# Fitting a minibinder to a cyclic nucleotide-binding domain

Burying an oily surface favors binding, but burying a charge or an unpaired polar group costs energy, and this site presented both kinds of chemistry. The target, a cyclic nucleotide-binding domain-containing protein from Bacteroidales, offered leucines, methionines and phenylalanines interspersed with arginines and glutamates. A 66-residue minibinder had to accommodate that mixture.

Target sequence: MNPDLLFFCTMCREKSQDEIARLKCTIDHTIKHYKKGEYIAYQGDVISQLYMLSKGKVKTEIVSDSGLTLSVEEISAPYPLAAAFIFAENNRFPVDVIALDDSEILFITKDSVEKQMAKCPGFLRGFMAFNADRVQFLSERLKIFSQKGIKAKIAYYILQHDKNGSFELGKSIASLAEYFGVERPSLSRAISEMAASGIIEFEGGKGKILNYNEIKELLG

Starting binder: MSPKERLLFLLKIQYKKGLFQSLKVLSKRKDFDFKEFKGFIDKSFSKPAKKLFKEFEEFIIKKKKQ

The predicted pose of the binder on its target:
């Protein structure tokens, strides 16, 4: 049994560069380096190999036929890009992948991945956990997009991050505005108004829910 | 549905299909353990993810009866 496949099976939960180094030593791969701003993959590109982001940071986005762009996510290494699709009938990138920093991608053939999966008893669990988190991420973003109004989006997000009355945004205001699909000044103003009206306290990306009834009323 | 909301919805559908198709391939492996899979589902997934894996569980049960 090759223990280094446990990295692939559990990587997304514990993120370890030591496991990347062991992967490089034990599985046939090729390496490509990408400079900030380079495209690593385009929507529709065939996924014939696993794209392991081993160093750096990327963003993913969708561009529609009309040119409408939706920023999906920023992703830091280590991360198996498009892992959900490598064995799928429709095995094409659903998003563009663009380097945000100088990045390194390990390419591992589908055949090599399959052979290593035969040796790893936890692979299915790691694959399930990783891809369930992906589905959850998209589902939560959809729920935010469906909220009418910026304050409703904030209320929904805060409740999902509520830890017994305390919350952390976990994103900069700029990143959260992009995540909500709204303008940064509008988001900042909405947060300030909610704080001024006594619904929340908020400072430094952290806060407290002061009035749960008003938060729930904002959800409509 | 707004245009950006529609794009995100379609992306979610592509991820769901990719995951289910990949699990279908993996479930044909001799080392696939249905009991371990069910136990893992019961412990830790969100309601939407549990719905996806419940559909997959029903597929596996049907396959074993054949």
């Amino acid at each position: 049994m090759n223990p280094d496949l446990l990295f692939f099976c559990t990587m997304c939960r514990e993120k370890s560069q030591d496991e990347i180094a062991r992967l490089k030593c034990t599985i046939d791969h090729t390496i490509k380096h990408y400079k900030k701003g380079e495209y690593i993959a385009y929507q529709g590109d065939v996924i014939s190999q696993l794209y392991m982001l081993s160093k750096g940071k990327v963003k993913t986005e969708i561009v529609s036929d009309s040119g409408l762009t939706l920023s999906v996510e920023e992703i830091s290494a280590p991360y198996p890009l498009a892992a959900a699709f490598i064995f799928a009938e429709n095995n094409r990138f659903p998003v563009d992948v663009i380097a945000l920093d100088d990045s390194e991608i390990l390419f591992i053939t589908k055949d090599s991945v399959e052979k290593q999966m035969a040796k790893c008893p936890g692979f299915l669990r790691g694959f399930m956990a990783f891809n369930a988190d992906r589905v959850q991420f998209l589902s939560e973003r959809l729920k935010i997009f469906s909220q009418k109004g910026i304050k409703a989006k904030i209320a929904y997000y805060i409740l999902q991050h509520d830890k017994n009355g305390s919350f952390e945004l976990g994103k900069s205001i700029a990143s959260l505005a992009e995540y909500f699909g709204v303008e940064r000044p509008s988001l900042s103003r909405a947060i300030s108004e909610m704080a001024a009206s006594g619904i929340i306290e908020f400072e430094g990306g952290k806060g407290k829910i002061l009035n749960y009834n008003e938060i729930k009323e904002l959800l409509g | 549905m707004s245009p950006k909301e529609r794009l995100l919805f379609l992306l979610k559908i592509q991820y769901k299909k990719g995951l289910f198709q990949s699990l279908k391939v993996l479930s044909k492996r001799k080392d696939f353990d249905f009991k371990e899979f069910k136990g893992f589902i019961d412990k830790s997934f969100s309601k939407p993810a549990k719905k996806l894996f419940k559909e997959f569980e029903e597929f596996i049960i049907k396959k074993k009866k054949q």

All structures and binding effects described here were computed, and none was measured. Each design made one edit to the parent, the best binder up to that point.

## 1. Lys4 to Phe

Lys4, in the binder's first helix, lay against the target's Leu68, Leu70 and Phe145. With Phe here, the binder was predicted to hold the target about as well, and the parent was kept. The binder shifted, and the ring met the target's Val72, Arg141 and Phe145, apparently trading one set of contacts for an equivalent one.

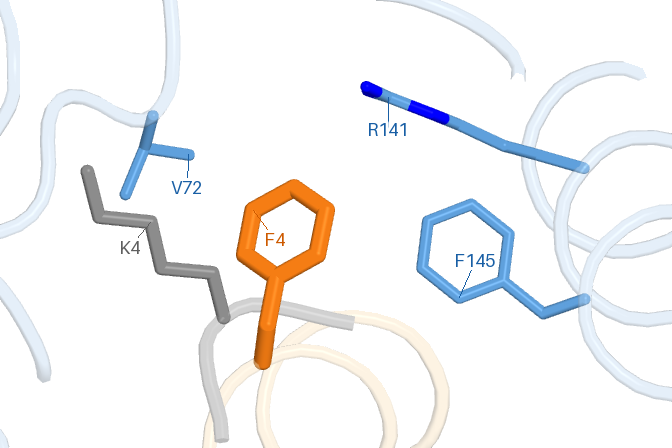
Lys4 to Phe near the target's Val72, Arg141 and Phe145, with the old binder laid onto the new pose (old side chain gray, new one orange, target residues blue). These views use one predicted model apiece and draw its polar contacts as dashes; the text goes by what most predictions agree on, which may be fewer bonds.

## 2. Ser22 to Glu

Ser22, in the first helix, hydrogen-bonded to the backbone of the target's Ala84 and touched its Phe87 and Phe127. In the presence of Glu, predicted binding was greatly diminished. No reliable pose emerged. A long, charged side chain probably could not fit where a small hydroxyl had nestled between aromatic rings.

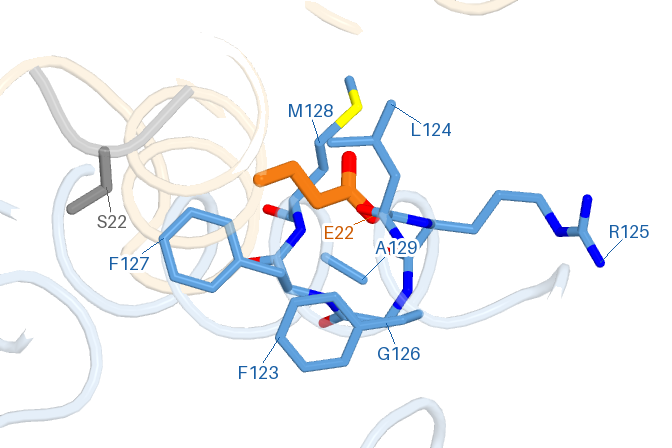
Ser22 to Glu, laid onto the parent's pose, near the target's Leu124, Phe127 and Met128.

## 3. Leu26 to Lys

Leu26, further along that helix, rested on the target's Met117, Leu124 and Phe127. Given Lys, the model expected weaker binding. It could not place this variant with confidence, plausibly because the edit put a charge on a hydrophobic patch.

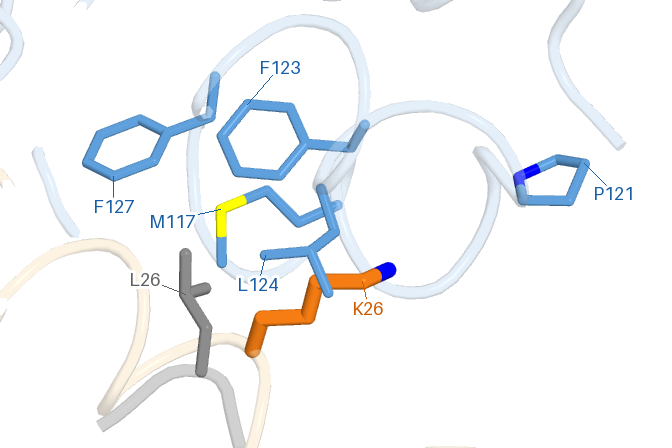
Leu26 to Lys, laid onto the parent's pose, near the target's Met117, Leu124 and Phe127.

## 4. Leu23 to Met

Leu23, also in the first helix, contacted the target's Met128. The Met variant was predicted to bind about the same, so the parent stayed. Met23 only grazed Met128, while the binder's Leu19 picked up that contact, which may have compensated.

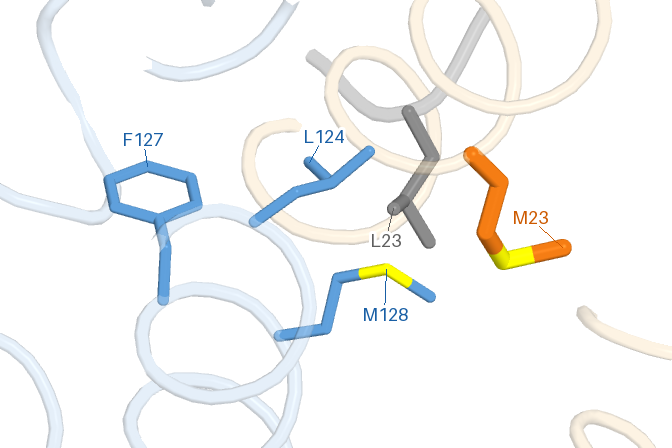
Leu23 to Met beside the target's Leu124, Phe127 and Met128.

## 5. Gln21 to Asp

Gln21, in the first helix, touched the target's Ala88 and hydrogen-bonded to both the side chain and backbone of its Glu89. With Asp, modelled binding appeared enhanced, and this design became the parent. Asp21 kept only the Ala88 contact, but the binder's Ser22 gained a hydrogen bond to the Ala88 backbone. The shorter side chain may have let the helix settle better against this target loop.

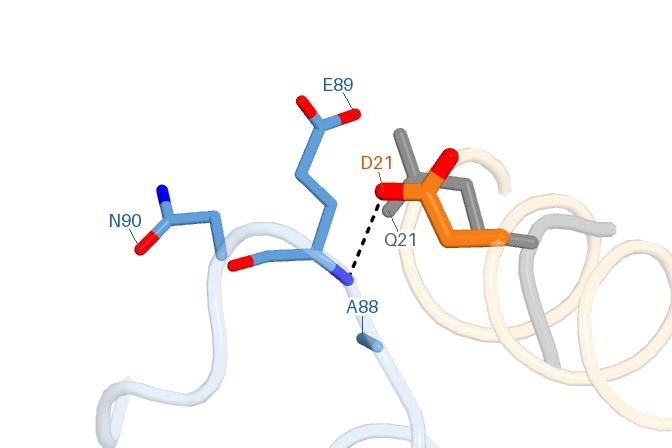
Gln21 to Asp beside the target's Ala88, Glu89 and Asn90.

## 6. Glu36 to Asp

Glu36, in the binder's long loop, only brushed the target's Pro121 in the new parent. Given Asp, the model expected improved binding, and the edit was carried forward. Asp36 had no lasting target contact, but the binder's Arg29 formed a salt bridge with the target's Glu114, and its Phe45 reached the target's Arg125. The benefit was probably indirect, through a rearranged loop.

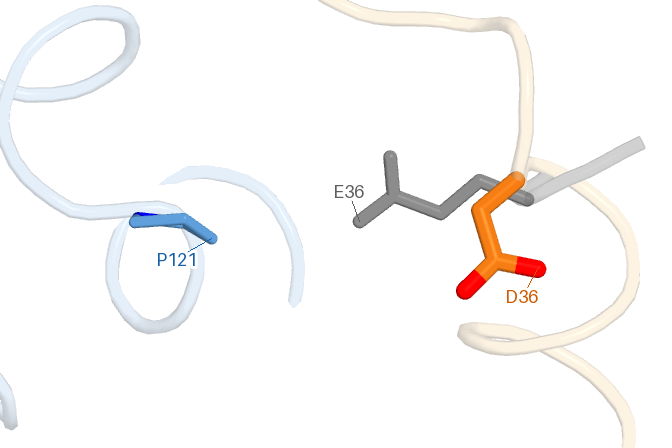
Glu36 to Asp near the target's Pro121.

## 7. Phe45 to Glu

Phe45, late in the loop, covered the target's Arg125, Met128 and Ala129. The Glu variant was predicted to bind worse. Glu45 made no steady contact, even with an arginine available. This surface seemed to need the ring's nonpolar bulk more than a complementary charge.

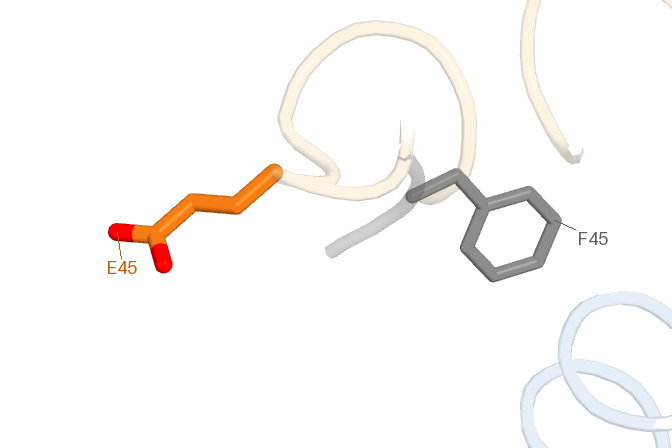
Phe45 to Glu, with the old binder laid onto the new pose.

## 8. Phe40 to Leu

Phe40, another loop residue, leaned on the target's Arg125. In the presence of Leu, predicted binding was enhanced, and this design became the parent. Leu40 packed against the target's Leu124 and Met128, and the backbones of binder residues 39 and 40 hydrogen-bonded to Arg125. The smaller side chain likely let the loop sit closer, satisfying nonpolar and polar groups together.

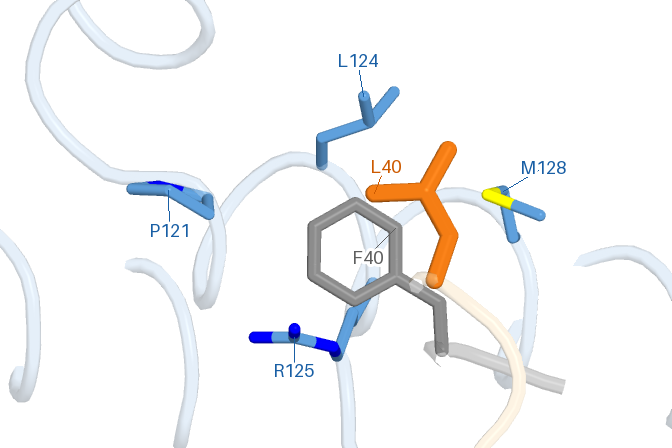
Phe40 to Leu beside the target's Leu124, Arg125 and Met128.

## 9. Leu7 to Tyr

Leu7, early in the first helix, sat among the target's Ile62, Ser64, Leu68 and Leu70. Given Tyr, the model expected diminished binding. Tyr7 kept Ile62 and Ser64 but lost both leucines, suggesting that a long, flat ring fitted this patch poorly.

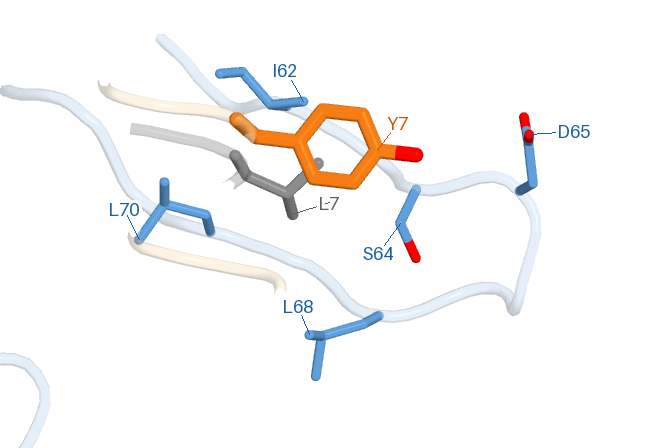
Leu7 to Tyr among the target's Ile62, Ser64, Leu68 and Leu70.

## 10. Leu19 to Ile

Leu19, in the first helix, touched the target's Phe127 and Asn131. The Ile variant was predicted to bind far worse. Ile19 retained only Asn131, and the binder's Ser22 lost its hydrogen bonds to the backbone of the target's Ala84 and Phe87. Leucine and isoleucine are isomers, so shape was the likely cause.

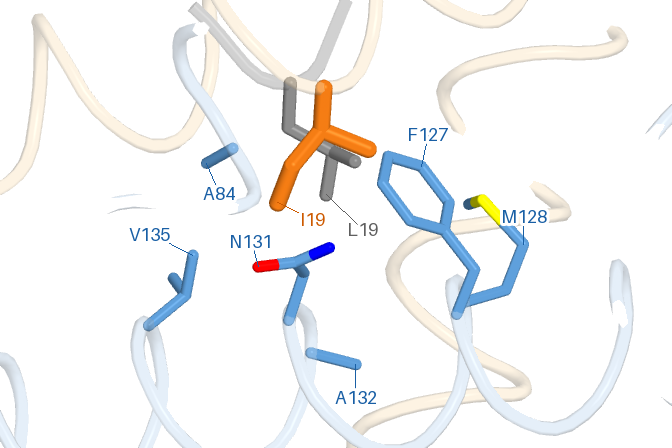
Leu19 to Ile near the target's Phe127, Met128 and Asn131.

## 11. Ala49 to Pro

Ala49, near the start of the binder's second helix, lightly touched the target's Ala132 and Asp133. With Pro, modelled binding appeared sharply diminished. Pro49 just reached the target's Gln136, and the binder's Leu19 and Ser22 lost contacts. Proline's constrained backbone may have altered how the two binder helices sat together.

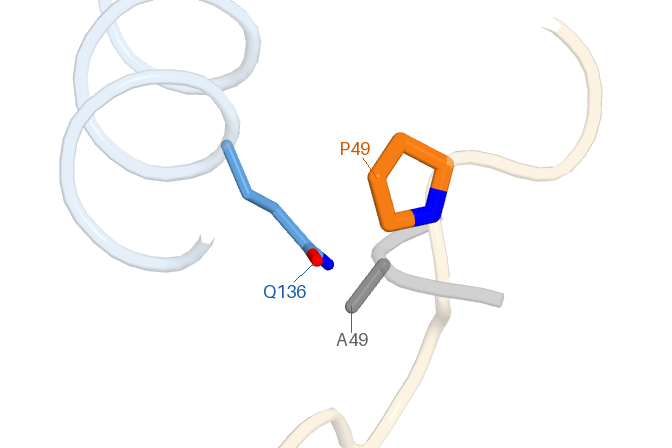
Ala49 to Pro near the target's Gln136, with the old binder laid onto the new pose.

## 12. Glu5 to Leu

Glu5, in the first helix, lay against the target's Phe145 and Ser146. Given Leu, the model expected much weaker binding. Leu5 kept only Phe145, and the binder's distant Ser22 lost hydrogen bonds. The small local change did not explain so large an effect.

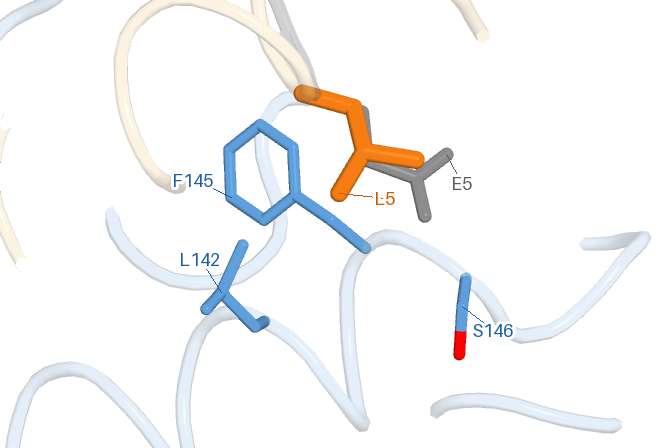
Glu5 to Leu beside the target's Leu142, Phe145 and Ser146.

## 13. Leu19 to Phe

The parent still had Leu19 against the target's Phe127 and Asn131. The Phe variant was predicted to bind far less well. The ring reached the target's Met128, Asn131 and Ala132 but missed Phe127, and the binder's Ser22 lost its hydrogen bonds to the target backbone. Ile had done similar damage, suggesting that leucine's particular shape helped keep Ser22 in register.

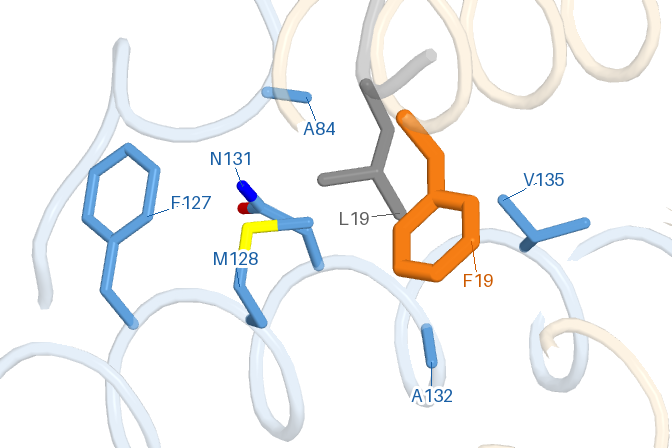
Leu19 to Phe near the target's Met128, Asn131 and Ala132.

## 14. Pro3 to Arg

Pro3, at the start of the first helix, skimmed the target's Leu68. In the presence of Arg, predicted binding appeared unaffected, and the parent was retained. Arg3 packed against Leu68 and hydrogen-bonded to the target's Ser66. At the edge of an interface, such a bond probably did little more than replace one to water.

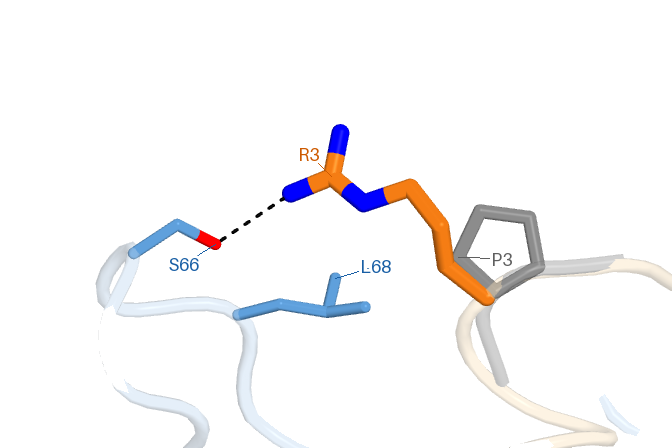
Pro3 to Arg beside the target's Ser66 and Leu68.

## 15. Leu8 to Ala

Leu8, in the first helix, filled the space among the target's Leu70, Arg141, Leu142 and Phe145. Given Ala, the model expected reduced binding. The methyl group reached only Leu142 and Phe145, presumably leaving the pocket underfilled.

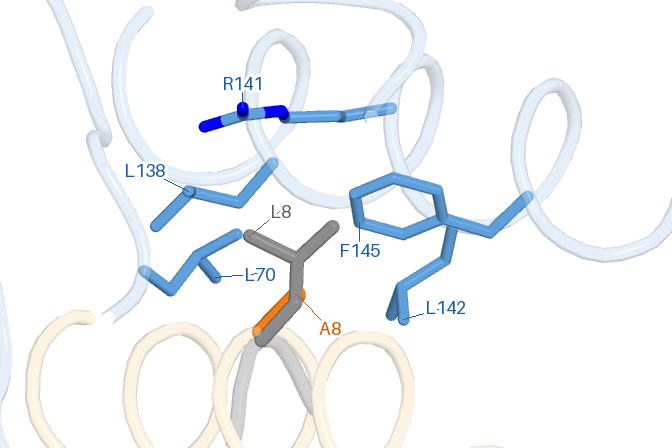
Leu8 to Ala among the target's Leu70, Arg141, Leu142 and Phe145.

## 16. Asp42 to Tyr

Asp42, in the loop, formed a salt bridge with the target's Arg125. The Tyr variant was predicted to bind much worse. Tyr42 found no stable partner, and losing the charge pair likely loosened the loop. The binder's Lys17 gained a salt bridge to the target's Glu89, as in several other weakened designs, but the binder's Asp21 also came close to that like charge.

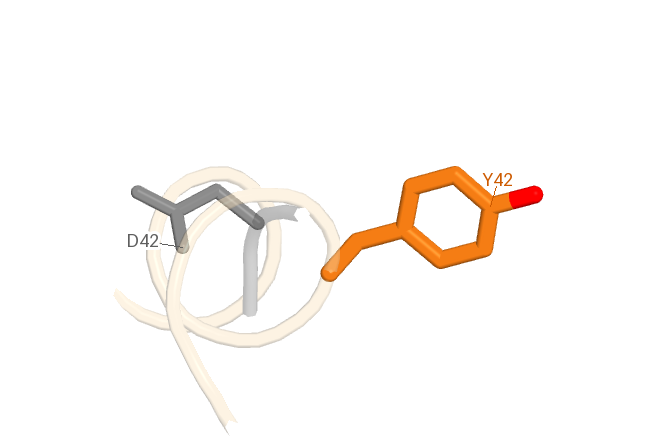
Asp42 to Tyr, with the old binder laid onto the new pose.

## 17. Pro48 to Leu

Pro48, near the beginning of the second helix, rested on the target's Gln136. With Leu, modelled binding appeared greatly reduced. Leu48 made no persistent contact, and the binder's Lys4, Glu5 and Lys16 each lost one. Proline often suits the start of a helix, and its rigidity may have helped organize the binder.

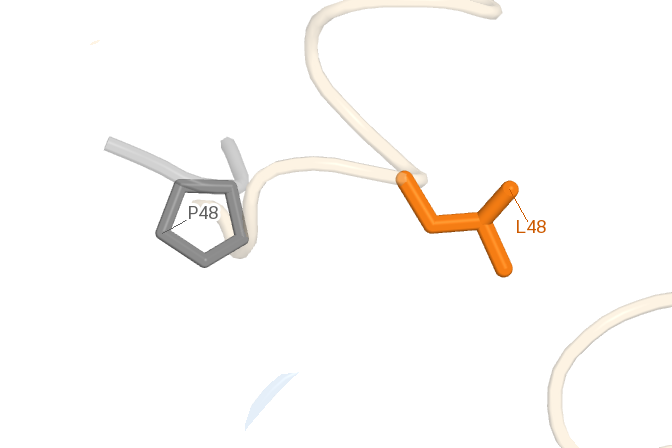
Pro48 to Leu, with the old binder laid onto the new pose.

## 18. Gly18 to Val

Gly18, midway along the first helix, made glancing contact with the target's Ala84, Phe85 and Ala88. Given Val, the model expected far poorer binding. It found no dependable pose. The helix probably passed too close to the target here to admit a branched side chain.

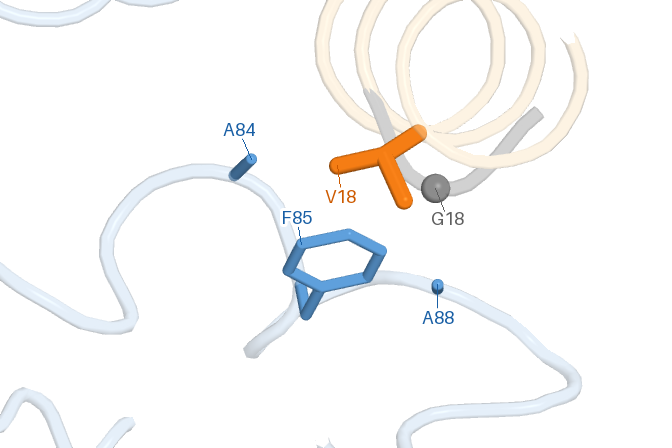
Gly18 to Val beside the target's Ala84, Phe85 and Ala88.

## What the predictions favor

The best design overall was design 8, which combined Gln21 to Asp, Glu36 to Asp and Phe40 to Leu. It was predicted to bind far better than the starting binder, with a confidently modelled interface.

Final binder: MSPKERLLFLLKIQYKKGLFDSLKVLSKRKDFDFKDFKGLIDKSFSKPAKKLFKEFEEFIIKKKKQ

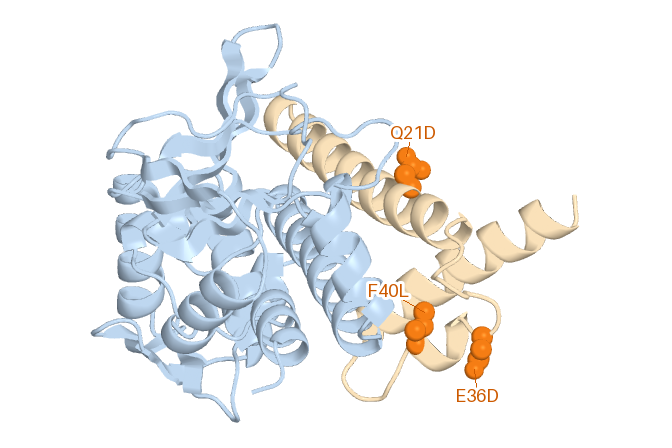
The final complex, with the target pale blue, the binder pale orange and the side chains that differ from the start as orange spheres.

Along the binder's first helix, the predictions favored well-fitted leucines: Leu7 and Leu8 around the target's Leu70, Leu19 against its Phe127, and an uncharged Leu26. Leu11, Lys12 and Tyr15 also made extensive contacts but were never varied. Beside the target loop, the preference was for small residues: Gly18, Asp21 and the hydrogen-bonding Ser22.

In the binder's loop, the predictions favored nonpolar Leu40 and Phe45 on the target's Met128, with Asp42 and backbone hydrogen bonds engaging its Arg125. Asp36, Glu5, Pro48 and Ala49 were preferred despite having little direct contact or none. Positions 3, 4 and 23 tolerated the substitutions tried.

The changes to avoid, by these predictions, were charges on nonpolar patches, bulk at positions 18 and 22, reshaping the leucines at 7, 8 and 19, removing the acid at 42, and adding or removing proline at the start of the second helix.